# Minibinder mutations at the surface of a fungal VOC domain protein

The target was a VOC domain-containing protein from the leotiomyceta fungi, and the sequence used may represent just one domain of it.

Target sequence: MTGSNNAPRINLVRIAHVFYSHQDITKAHEFLLDFGFQEVKRVGKDIYYRGTSSQPFVYCARHGKKDVFGGAAFVVESEADLVAAQELPGATEIYNLNHAPGGGRCVTFHDPVDGFPFHLVYGQTPYADEKAFPQLDFNFPTEKHRPGNETQRLQKGK

Starting binder sequence: MERLRFDADDLDDADVRRLSRRRRRRLRKHLKVMKAAGMISNVEDAEQVILRHPSVGAWFYRMIRHFVASVDYIAEIYGFDLQ

Structure prediction before any mutation:
């Protein structure tokens, strides 16, 4: 068993998103759209993108001076995991993701050897990706286009 | 534990167009992690987009490498298992 240090009791559920700074934000944006991401929000120098899931975003592109990795974020199981994460060396206090899609709360820490950033998040609101309201079906009688056909329910083990 | 910043390969724009067979296989492995994370739906399509944009593909390949290294690191330390 590797990596079993006395880290606090933090339970990770899944990958949330990634932060990356781009020197050429225009080319990055064009590429990220071609790659298949969808822009969901712009705040200051930040552009947030969603992928193929209900996660509120999977990629945040920031316009900066250099192409720099800003860390990966991971969803934790509960608020208590964020409280525990504050004990990690160099960890932030819990803070709100006030401007990010889905909101939520976060603790950021850095690897003590390399200073590599990591983010732990909890409480994000999933993206509402269905048009359950037939707001546009005023002229469209087929109102229950609910493909609740989740024929591929991918079960991710913990 | 390996150093995360040091593990990132540096590729320039010309290298993206002519990735070796080994580097192509590594890229696809990394793209599978992105698919499992709900970021993309098709690994081969994503690979082709990277190859079509060599001027930005190099930094995006570096981003993918950093991302997967982060996933591997936190999985080893905290027991997260991406299936």
């Amino acid at each position: 068993m590797t990596g079993s240090n006395n880290a606090p009791r933090i339970n990770l559920v899944r990958i949330a998103h990634v932060f990356y700074s781009h020197q050429d934000i225009t080319k990055a944006h064009e590429f990220l759209l071609d790659f298949g991401f969808q822009e969901v929000k712009r705040v200051g120098k930040d552009i947030y993108y969603r992928g193929t899931s209900s996660q509120p975003f999977v990629y945040c592109a920031r316009h900066g001076k250099k192409d720099v990795f800003g860390g990966a974020a991971f969803v934790v199981e509960s608020e208590a995991d964020l409280v525990a994460a504050q004990e990690l060396p160099g960890a932030t206090e819990i803070y709100n993701l006030n401007h990010a899609p889905g909101g939520g709360r976060c603790v950021t820490f850095h690897d003590p050897v390399d200073g590599f950033p990591f983010h732990l998040v909890y409480g994000q609101t999933p993206y509402a990706d269905e048009k359950a309201f037939p707001q546009l079906d005023f002229n469209f009688p087929t109102e229950k286009h609910r493909p609740g056909n989740e024929t591929q329910r991918l079960q991710k083990g913990k | 534990m390996e150093r995360l910043r040091f593990d990132a390969d540096d590729l320039d724009d010309a290298d993206v167009r002519r990735l070796s067979r080994r580097r192509r296989r590594r890229l696809r492995k990394h793209l599978k992690v992105m698919k499992a994370a709900g970021m993309i739906s098709n690994v081969e399509d994503a690979e082709q987009v990277i190859l079509r944009h060599p001027s930005v593909g190099a930094w995006f390949y570096r981003m993918i490498r950093h991302f997967v290294a982060s996933v591997d690191y936190i999985a080893e330390i905290y027991g997260f298992d991406l299936q």

The site was broad and largely hydrophobic. At one end, a target helix presented F31 and F35 near the charged K27 and D34. Beside it lay a sheet bearing I15, V18, Y20, Y59, F69, F74 and F118, with L12, T52 and D111 in the surrounding loops.

The 83-residue binder laid its third helix across this surface, while its first two helices gathered around target F35 and its C-terminal tail ran beside target L12. All structures and outcomes here came from a structure prediction model, and binding was never measured. In each round, a script made mutations in the reference, meaning the best design up to that point.

## Helix 3 and the target's aromatic surface

Round 1 introduced W59->F + D81->T, which underperformed the starting design in silico. Binder W59 had spanned target H22, A28, F31 and D67. The smaller phenylalanine kept H22 and D67 and gained Y20, but no longer reached the target helix. In the tail, T81 formed new backbone hydrogen bonds with target I10 and L12. The shorter reach of the ring may have mattered, although the pose also moved and neither mutation was tested alone.

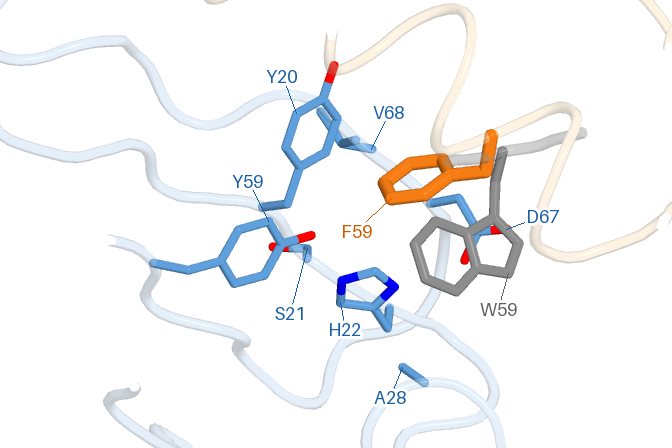
Binder W59->F near target Y20, H22, A28 and D67, with the old side chain gray, the new one orange and target residues blue. The close-ups each come from a single predicted structure, whose polar contacts are dashed; the text follows the consensus of the predictions, so the two can differ.

In round 2, V56->E + I77->V was predicted to bind more tightly and became the reference. Binder V56 had rested against target K27 and F31, whereas E56 kept only F31. Glutamate may suit this edge of the site because its methylenes can lie against a ring while its charge stays in water, but no salt bridge to K27 appeared. Binder I77 had lacked a stable partner, and V77 merely grazed target S4, so the contacts left the gain largely unexplained.

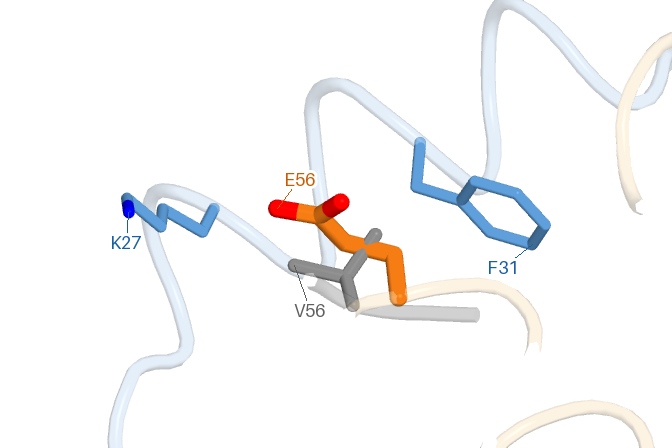
Binder V56->E beside target K27 and F31.

Round 3, L4->D + Y78->R, left predicted binding about the same and was not kept. Binder D4 gave up the leucine's contact with target F116. At the end of helix 3, R78 exchanged the tyrosine's packing against target A7, L88 and F109 for P112. The binder settled differently, and a new salt bridge from its D81 to target R9 may have helped offset the lost packing.

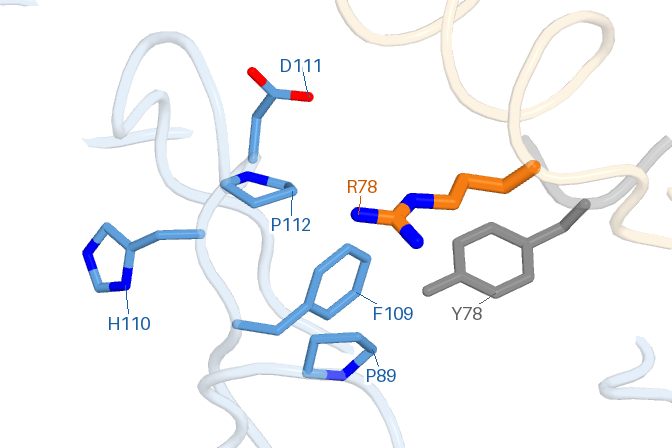
Binder Y78->R near target P89, F109 and P112, with the old binder overlaid on the new pose.

With V49->Q + F60->Y, the round 4 design was predicted to bind more weakly than the reference. In binder helix 2, Q49 retained target D34 and F35 but lost F31. Binder Y60 kept the phenylalanine's partners, target F31, L32 and F35, and added F37. Both mutations brought polar groups to an oily patch, so the cost of shedding their water was a plausible explanation.

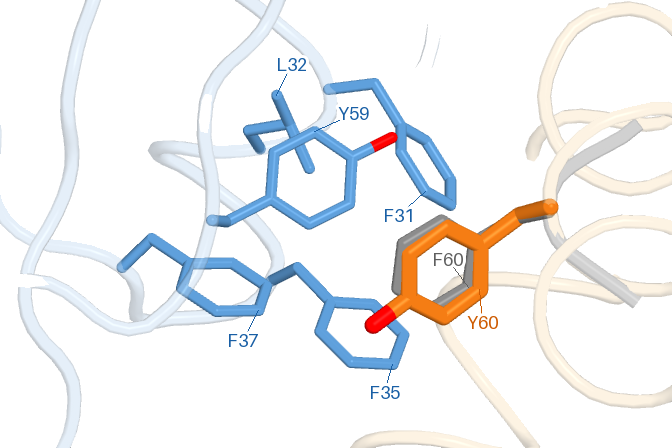
Binder F60->Y among target F31, L32, F35, F37 and Y59.

## The rim and the binder's N-terminus

Round 5 tested K35->N + G57->Y, with no clear change in silico, and the reference stayed. Binder K35 in helix 1 had only brushed target Q155, as G57 in helix 3 had brushed target F31. Neither replacement found a lasting partner, so the added aromatic ring supplied no new packing. A salt bridge appeared between binder R52 and target D34 without a net benefit.

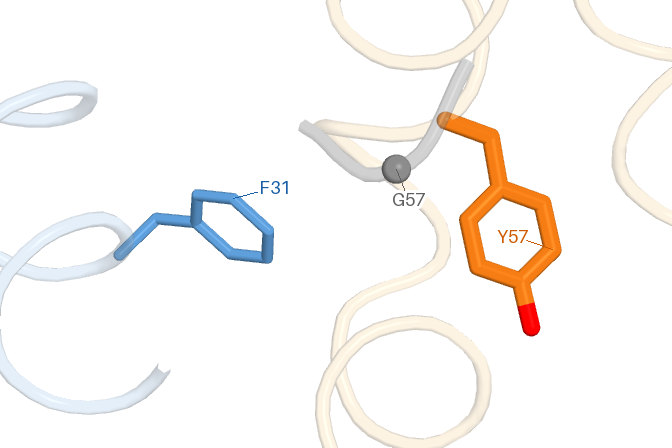
Binder G57->Y shown with target F31.

M1->R + F6->V likewise matched the reference in silico in round 6 and was set aside. Binder M1 had touched target F69, F116 and P117, while R1 lay against V113 instead. Shortening binder F6 to valine removed its contact with target F116. As in round 3, the hydrophobic contacts of the N-terminal loop seemed dispensable.

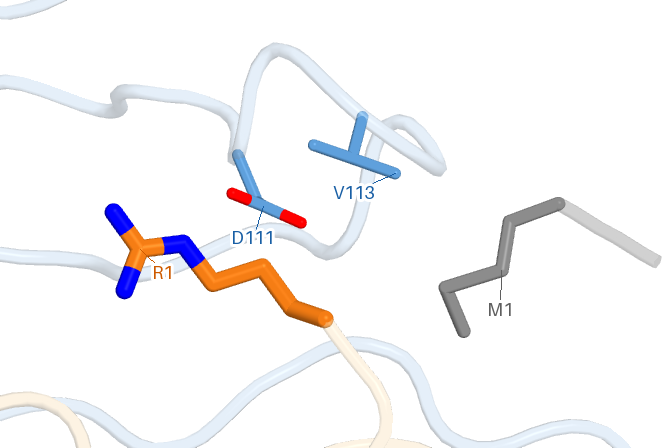
Binder M1->R near target D111 and V113, with the old binder superposed on the new pose.

## The target's sheet and T52 loop

In round 7, M63->A + F80->I underperformed in silico. From the middle of helix 3, binder M63 had reached target Y20 and Y59, but alanine reached only Y20. Nearby, binder F67 lost target F69. In the tail, I80 kept target L12 and added I10. The losses pointed toward an underfilled space around position 63, although the tail mutation could also have contributed.

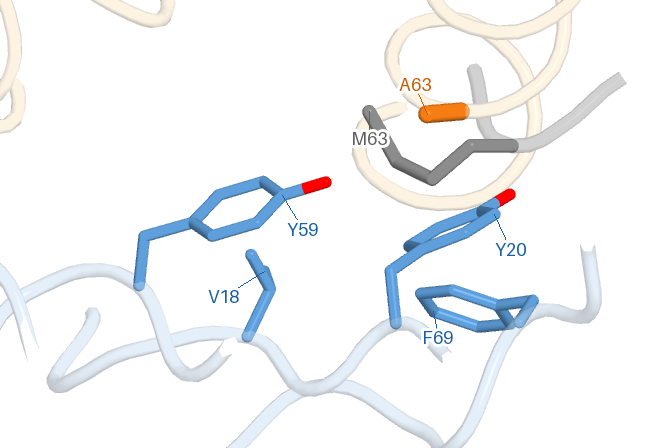
Binder M63->A facing target V18, Y20, Y59 and F69.

Predicted binding was essentially unchanged by R3->N + G38->S in round 8, and neither was retained. Binder N3 lost only a fleeting contact with target D114. In the loop after helix 1, S38 preserved the hydrogen bonds that glycine had made with target T52. These used the binder's backbone, which probably explained why a small side chain could be added.

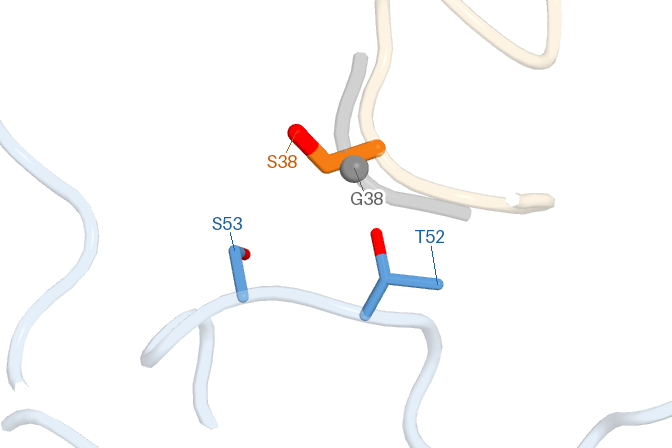
Binder G38->S next to target T52 and S53.

Round 9 combined G57->M + M63->Q and gave weaker predicted binding. Binder M57 made no stable contact. Q63 still lay against target Y20 and gained a backbone hydrogen bond to it, but lost target Y59. Binder V49 and F60 also lost target F31 and L32, respectively. Since position 57 had accepted tyrosine, the likelier cause was the polar amide replacing methionine among aromatic rings.

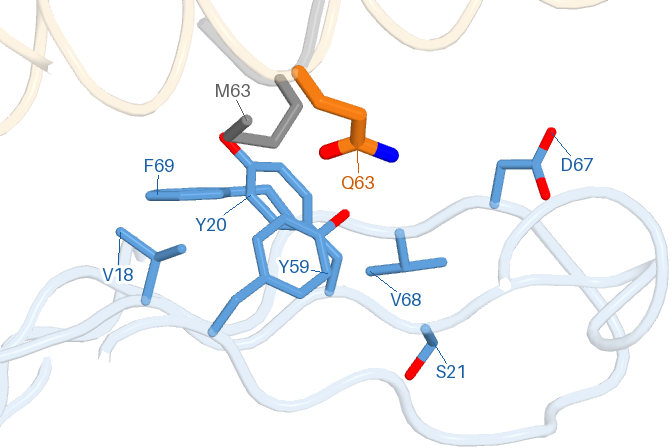
Binder M63->Q with target V18, Y20, Y59 and F69.

F60->M + I74->L, in round 10, outperformed the reference in silico, and both mutations were carried forward. Binder M60 kept target F31 and F35 while releasing L32. Further along helix 3, L74 retained the isoleucine's contacts with target L12, F74 and F118 and added F109. Binder M63 also gained target V18, and binder Y78 formed a hydrogen bond to target D111.

Methionine is more flexible than phenylalanine, and leucine generally suits a helix better than isoleucine. Together they may have seated the helix more comfortably while keeping its face nonpolar, but their separate shares were unknown.

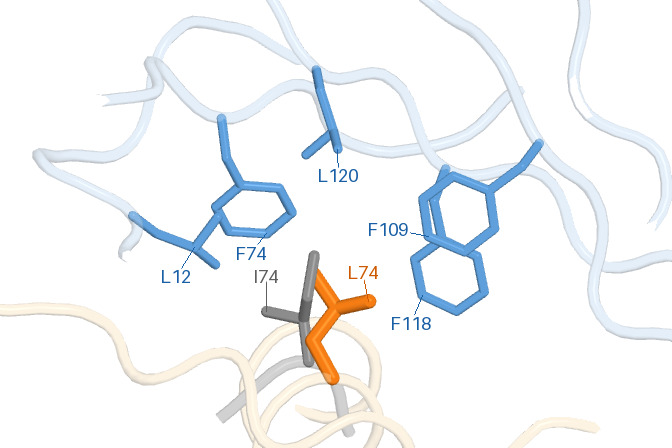
Binder I74->L among target L12, F74, F109, F118 and L120.

In round 11, G38->L + L82->D was predicted to bind far more weakly than the new reference. Binder L38 pressed against target I15, F37 and V58 and lost the glycine's hydrogen bonds to T52. The pose changed, with binder M39 taking over those bonds and binder A37 leaving target I15. In the tail, D82 abandoned the leucine's packing against target L12, R14 and I15 and only skimmed K144. Either a bulky residue displacing the loop or a charge disfavoring the hydrophobic strand could have driven the large loss.

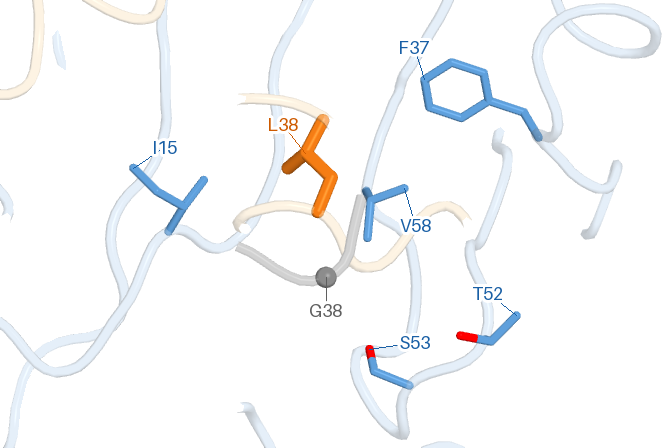
Binder G38->L near target I15, F37, T52, S53 and V58.

## Helix 3 and the binder's loops

Round 12 brought H53->Y + V71->L, which performed on a par with the reference in silico and was not adopted. Just before helix 3, binder Y53 leaned on target F31 as histidine had. Binder L71 kept the valine's contact with target F74 and extended to F140. Both positions seemed to have room for a larger side chain of similar character, with no evident reward.

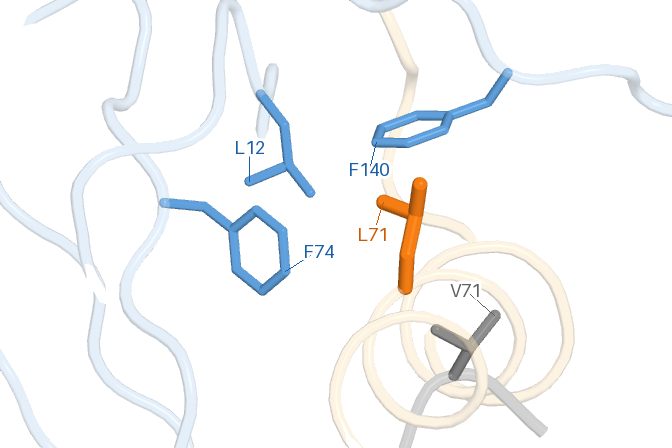
Binder V71->L beside target L12, F74 and F140.

For W59->I + V71->L in round 13, predicted binding again held level, leaving the reference in place. Binder I59 kept target Y20 and D67 but lost H22, A28, F31 and L32, while binder L71 stayed on target F74. This qualified the reading of round 1. Tryptophan was replaceable in this background, so reduced size at position 59 could not by itself explain both results.

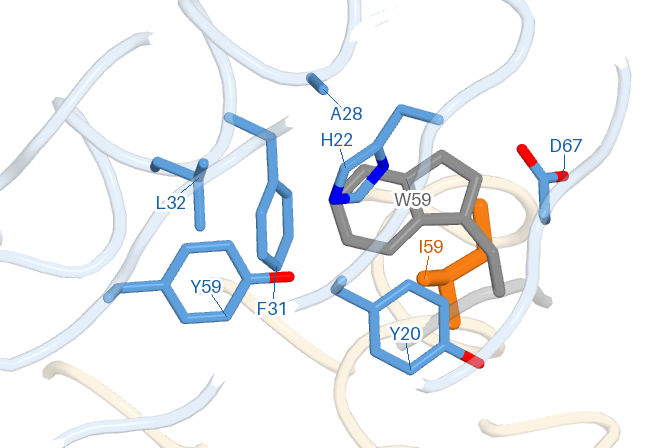
Binder W59->I with target Y20, H22, A28, F31, L32 and D67.

Round 14, F6->N + A8->G, made no appreciable difference in silico and was dropped. Binder N6 lost the ring's contact with target F116, and position 8 had no steady partner before or after. Hydrogen bonds from binder Y78 to target D111 and from binder D81 to target L12 also disappeared. With valine and asparagine both tolerated, F6 appeared to contribute little.

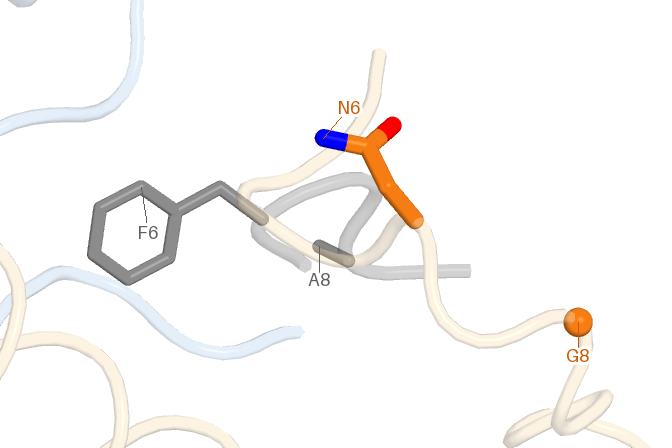
Binder F6->N + A8->G, with the old binder overlaid on the new pose and no target residue near enough to draw.

## The C-terminal tail and the target's L12 segment

In round 15, Y78->M + D81->R was predicted to bind about as tightly as the reference, which was retained. Binder Y78 had packed against target L88, P89 and F109 and hydrogen-bonded to D111, whereas methionine made only glancing contact with L88 and F109. Binder R81 kept the backbone bond to target L12 and added one to I10, but approached the like charge of target R9. Gains and losses may have cancelled.

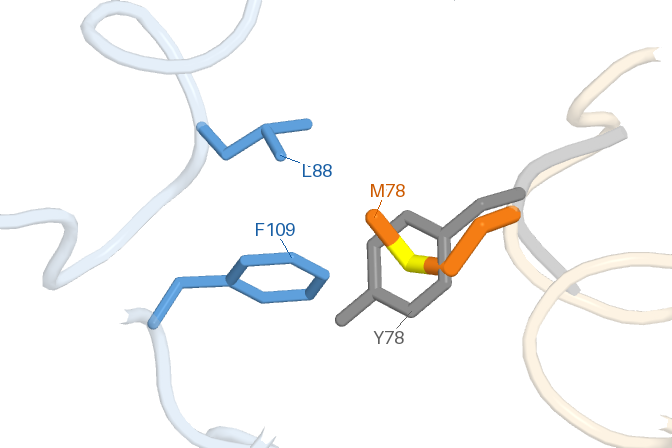
Binder Y78->M near target L88 and F109, with the old binder superposed on the new pose.

H66->Q + Q83->N was neutral in silico in round 16 and went no further. In helix 3, Q66 held target F69 but lost F116. The shorter terminal N83 gave up a backbone hydrogen bond to target L12 and packing against V13, suggesting that the last residue was not an important anchor.

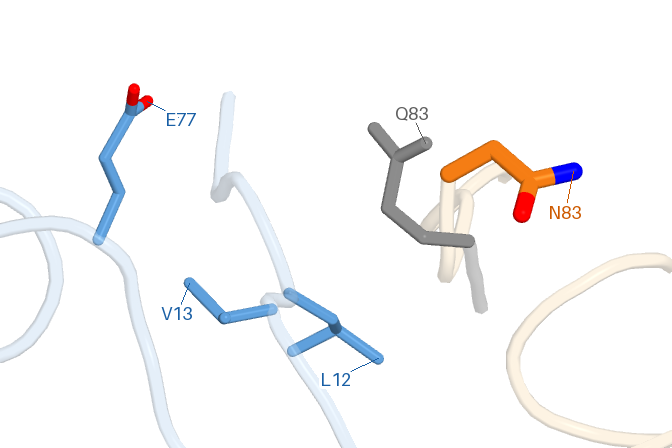
Binder Q83->N beside target L12, V13 and E77.

Round 17 paired L31->V + L82->A and underperformed in silico. In binder helix 1, V31 fell short of target F35, which leucine had reached. Binder A82 kept target L12 but lost R14 and I15. Both mutations trimmed hydrophobic side chains, a plausible cause of the decline. However, L82 had lost those same contacts in the neutral rounds 3, 13 and 15, so the tail contacts alone were an incomplete explanation.

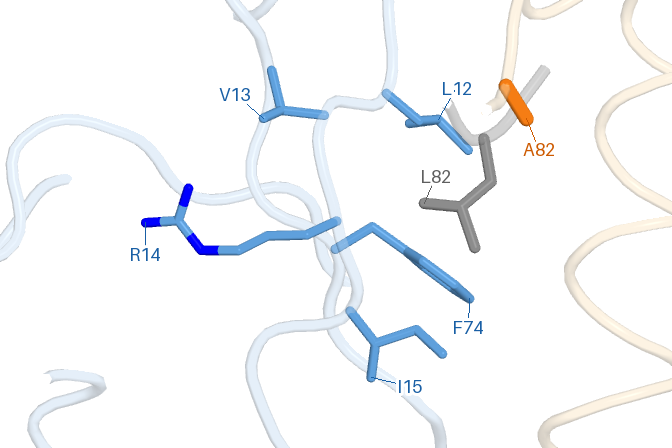
Binder L82->A with target L12, V13, R14, I15 and F74.

## The surface around target Y20 and F31

In round 18, E56->M + M63->F was predicted to bind more weakly. Binder M56 added target K27 and A28 to the glutamate's contact with F31. Binder F63 touched the same target residues as methionine: V18, Y20, Y59 and F69. Its neighbor W59 rearranged, losing target A28, L32 and D67 while gaining target Y59 and a hydrogen bond to Y20. The rigid ring may have fitted less well, or removing the charge at position 56 may have been costly.

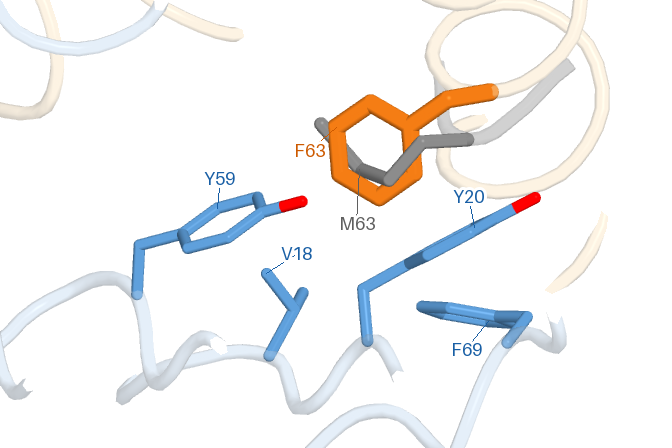
Binder M63->F facing target V18, Y20, Y59 and F69.

## The whole interface

The best design was the round 10 reference, carrying V56->E + F60->M + I74->L + I77->V. It outperformed the starting binder in silico, and its interface was predicted with confidence.

Final binder sequence: MERLRFDADDLDDADVRRLSRRRRRRLRKHLKVMKAAGMISNVEDAEQVILRHPSEGAWMYRMIRHFVASVDYLAEVYGFDLQ

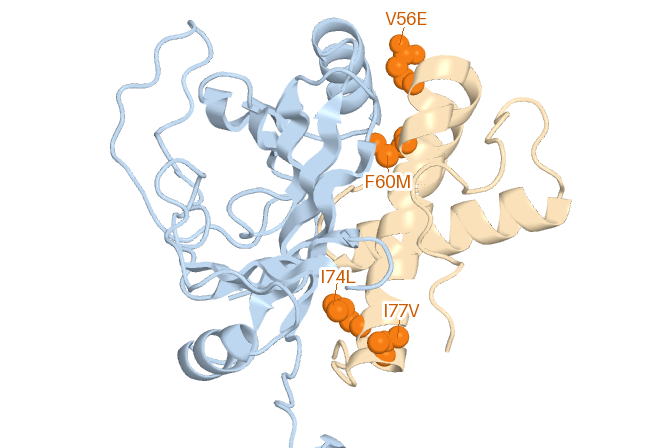
The final complex, with the target pale blue, the binder pale orange and side chains that differ from the start as orange spheres.

The predictions favored a continuous nonpolar face on helix 3, with binder M60 against target F31 and F35, M63 against target V18, Y20, Y59 and F69, and L74 against target L12, F74, F109 and F118. Glutamate was favored at the edge position 56, together with valine at 77. Every design that replaced M63 underperformed in silico, whether the substitute was small, polar or aromatic, suggesting a need for a long, flexible, nonpolar side chain. Because mutations came in pairs, these individual preferences remained inferences.

Around that face, the predictions favored leucines at binder positions 31 and 82 and a small residue at 38 that left the backbone bonded to target T52. Binder M34, I40, A46 and I50 surrounded target F35, F67 covered target I15 and V18, and Y73 hydrogen-bonded to target D111, though none of these was varied. The binder's N-terminus and positions 53, 66, 71, 78 and 83 tolerated the substitutions tried, while position 59 gave mixed results. The changes to avoid, on these predictions, were polar groups at binder positions 49 and 60 together, bulk at 38 combined with charge at 82, and shortening the leucines at 31 and 82.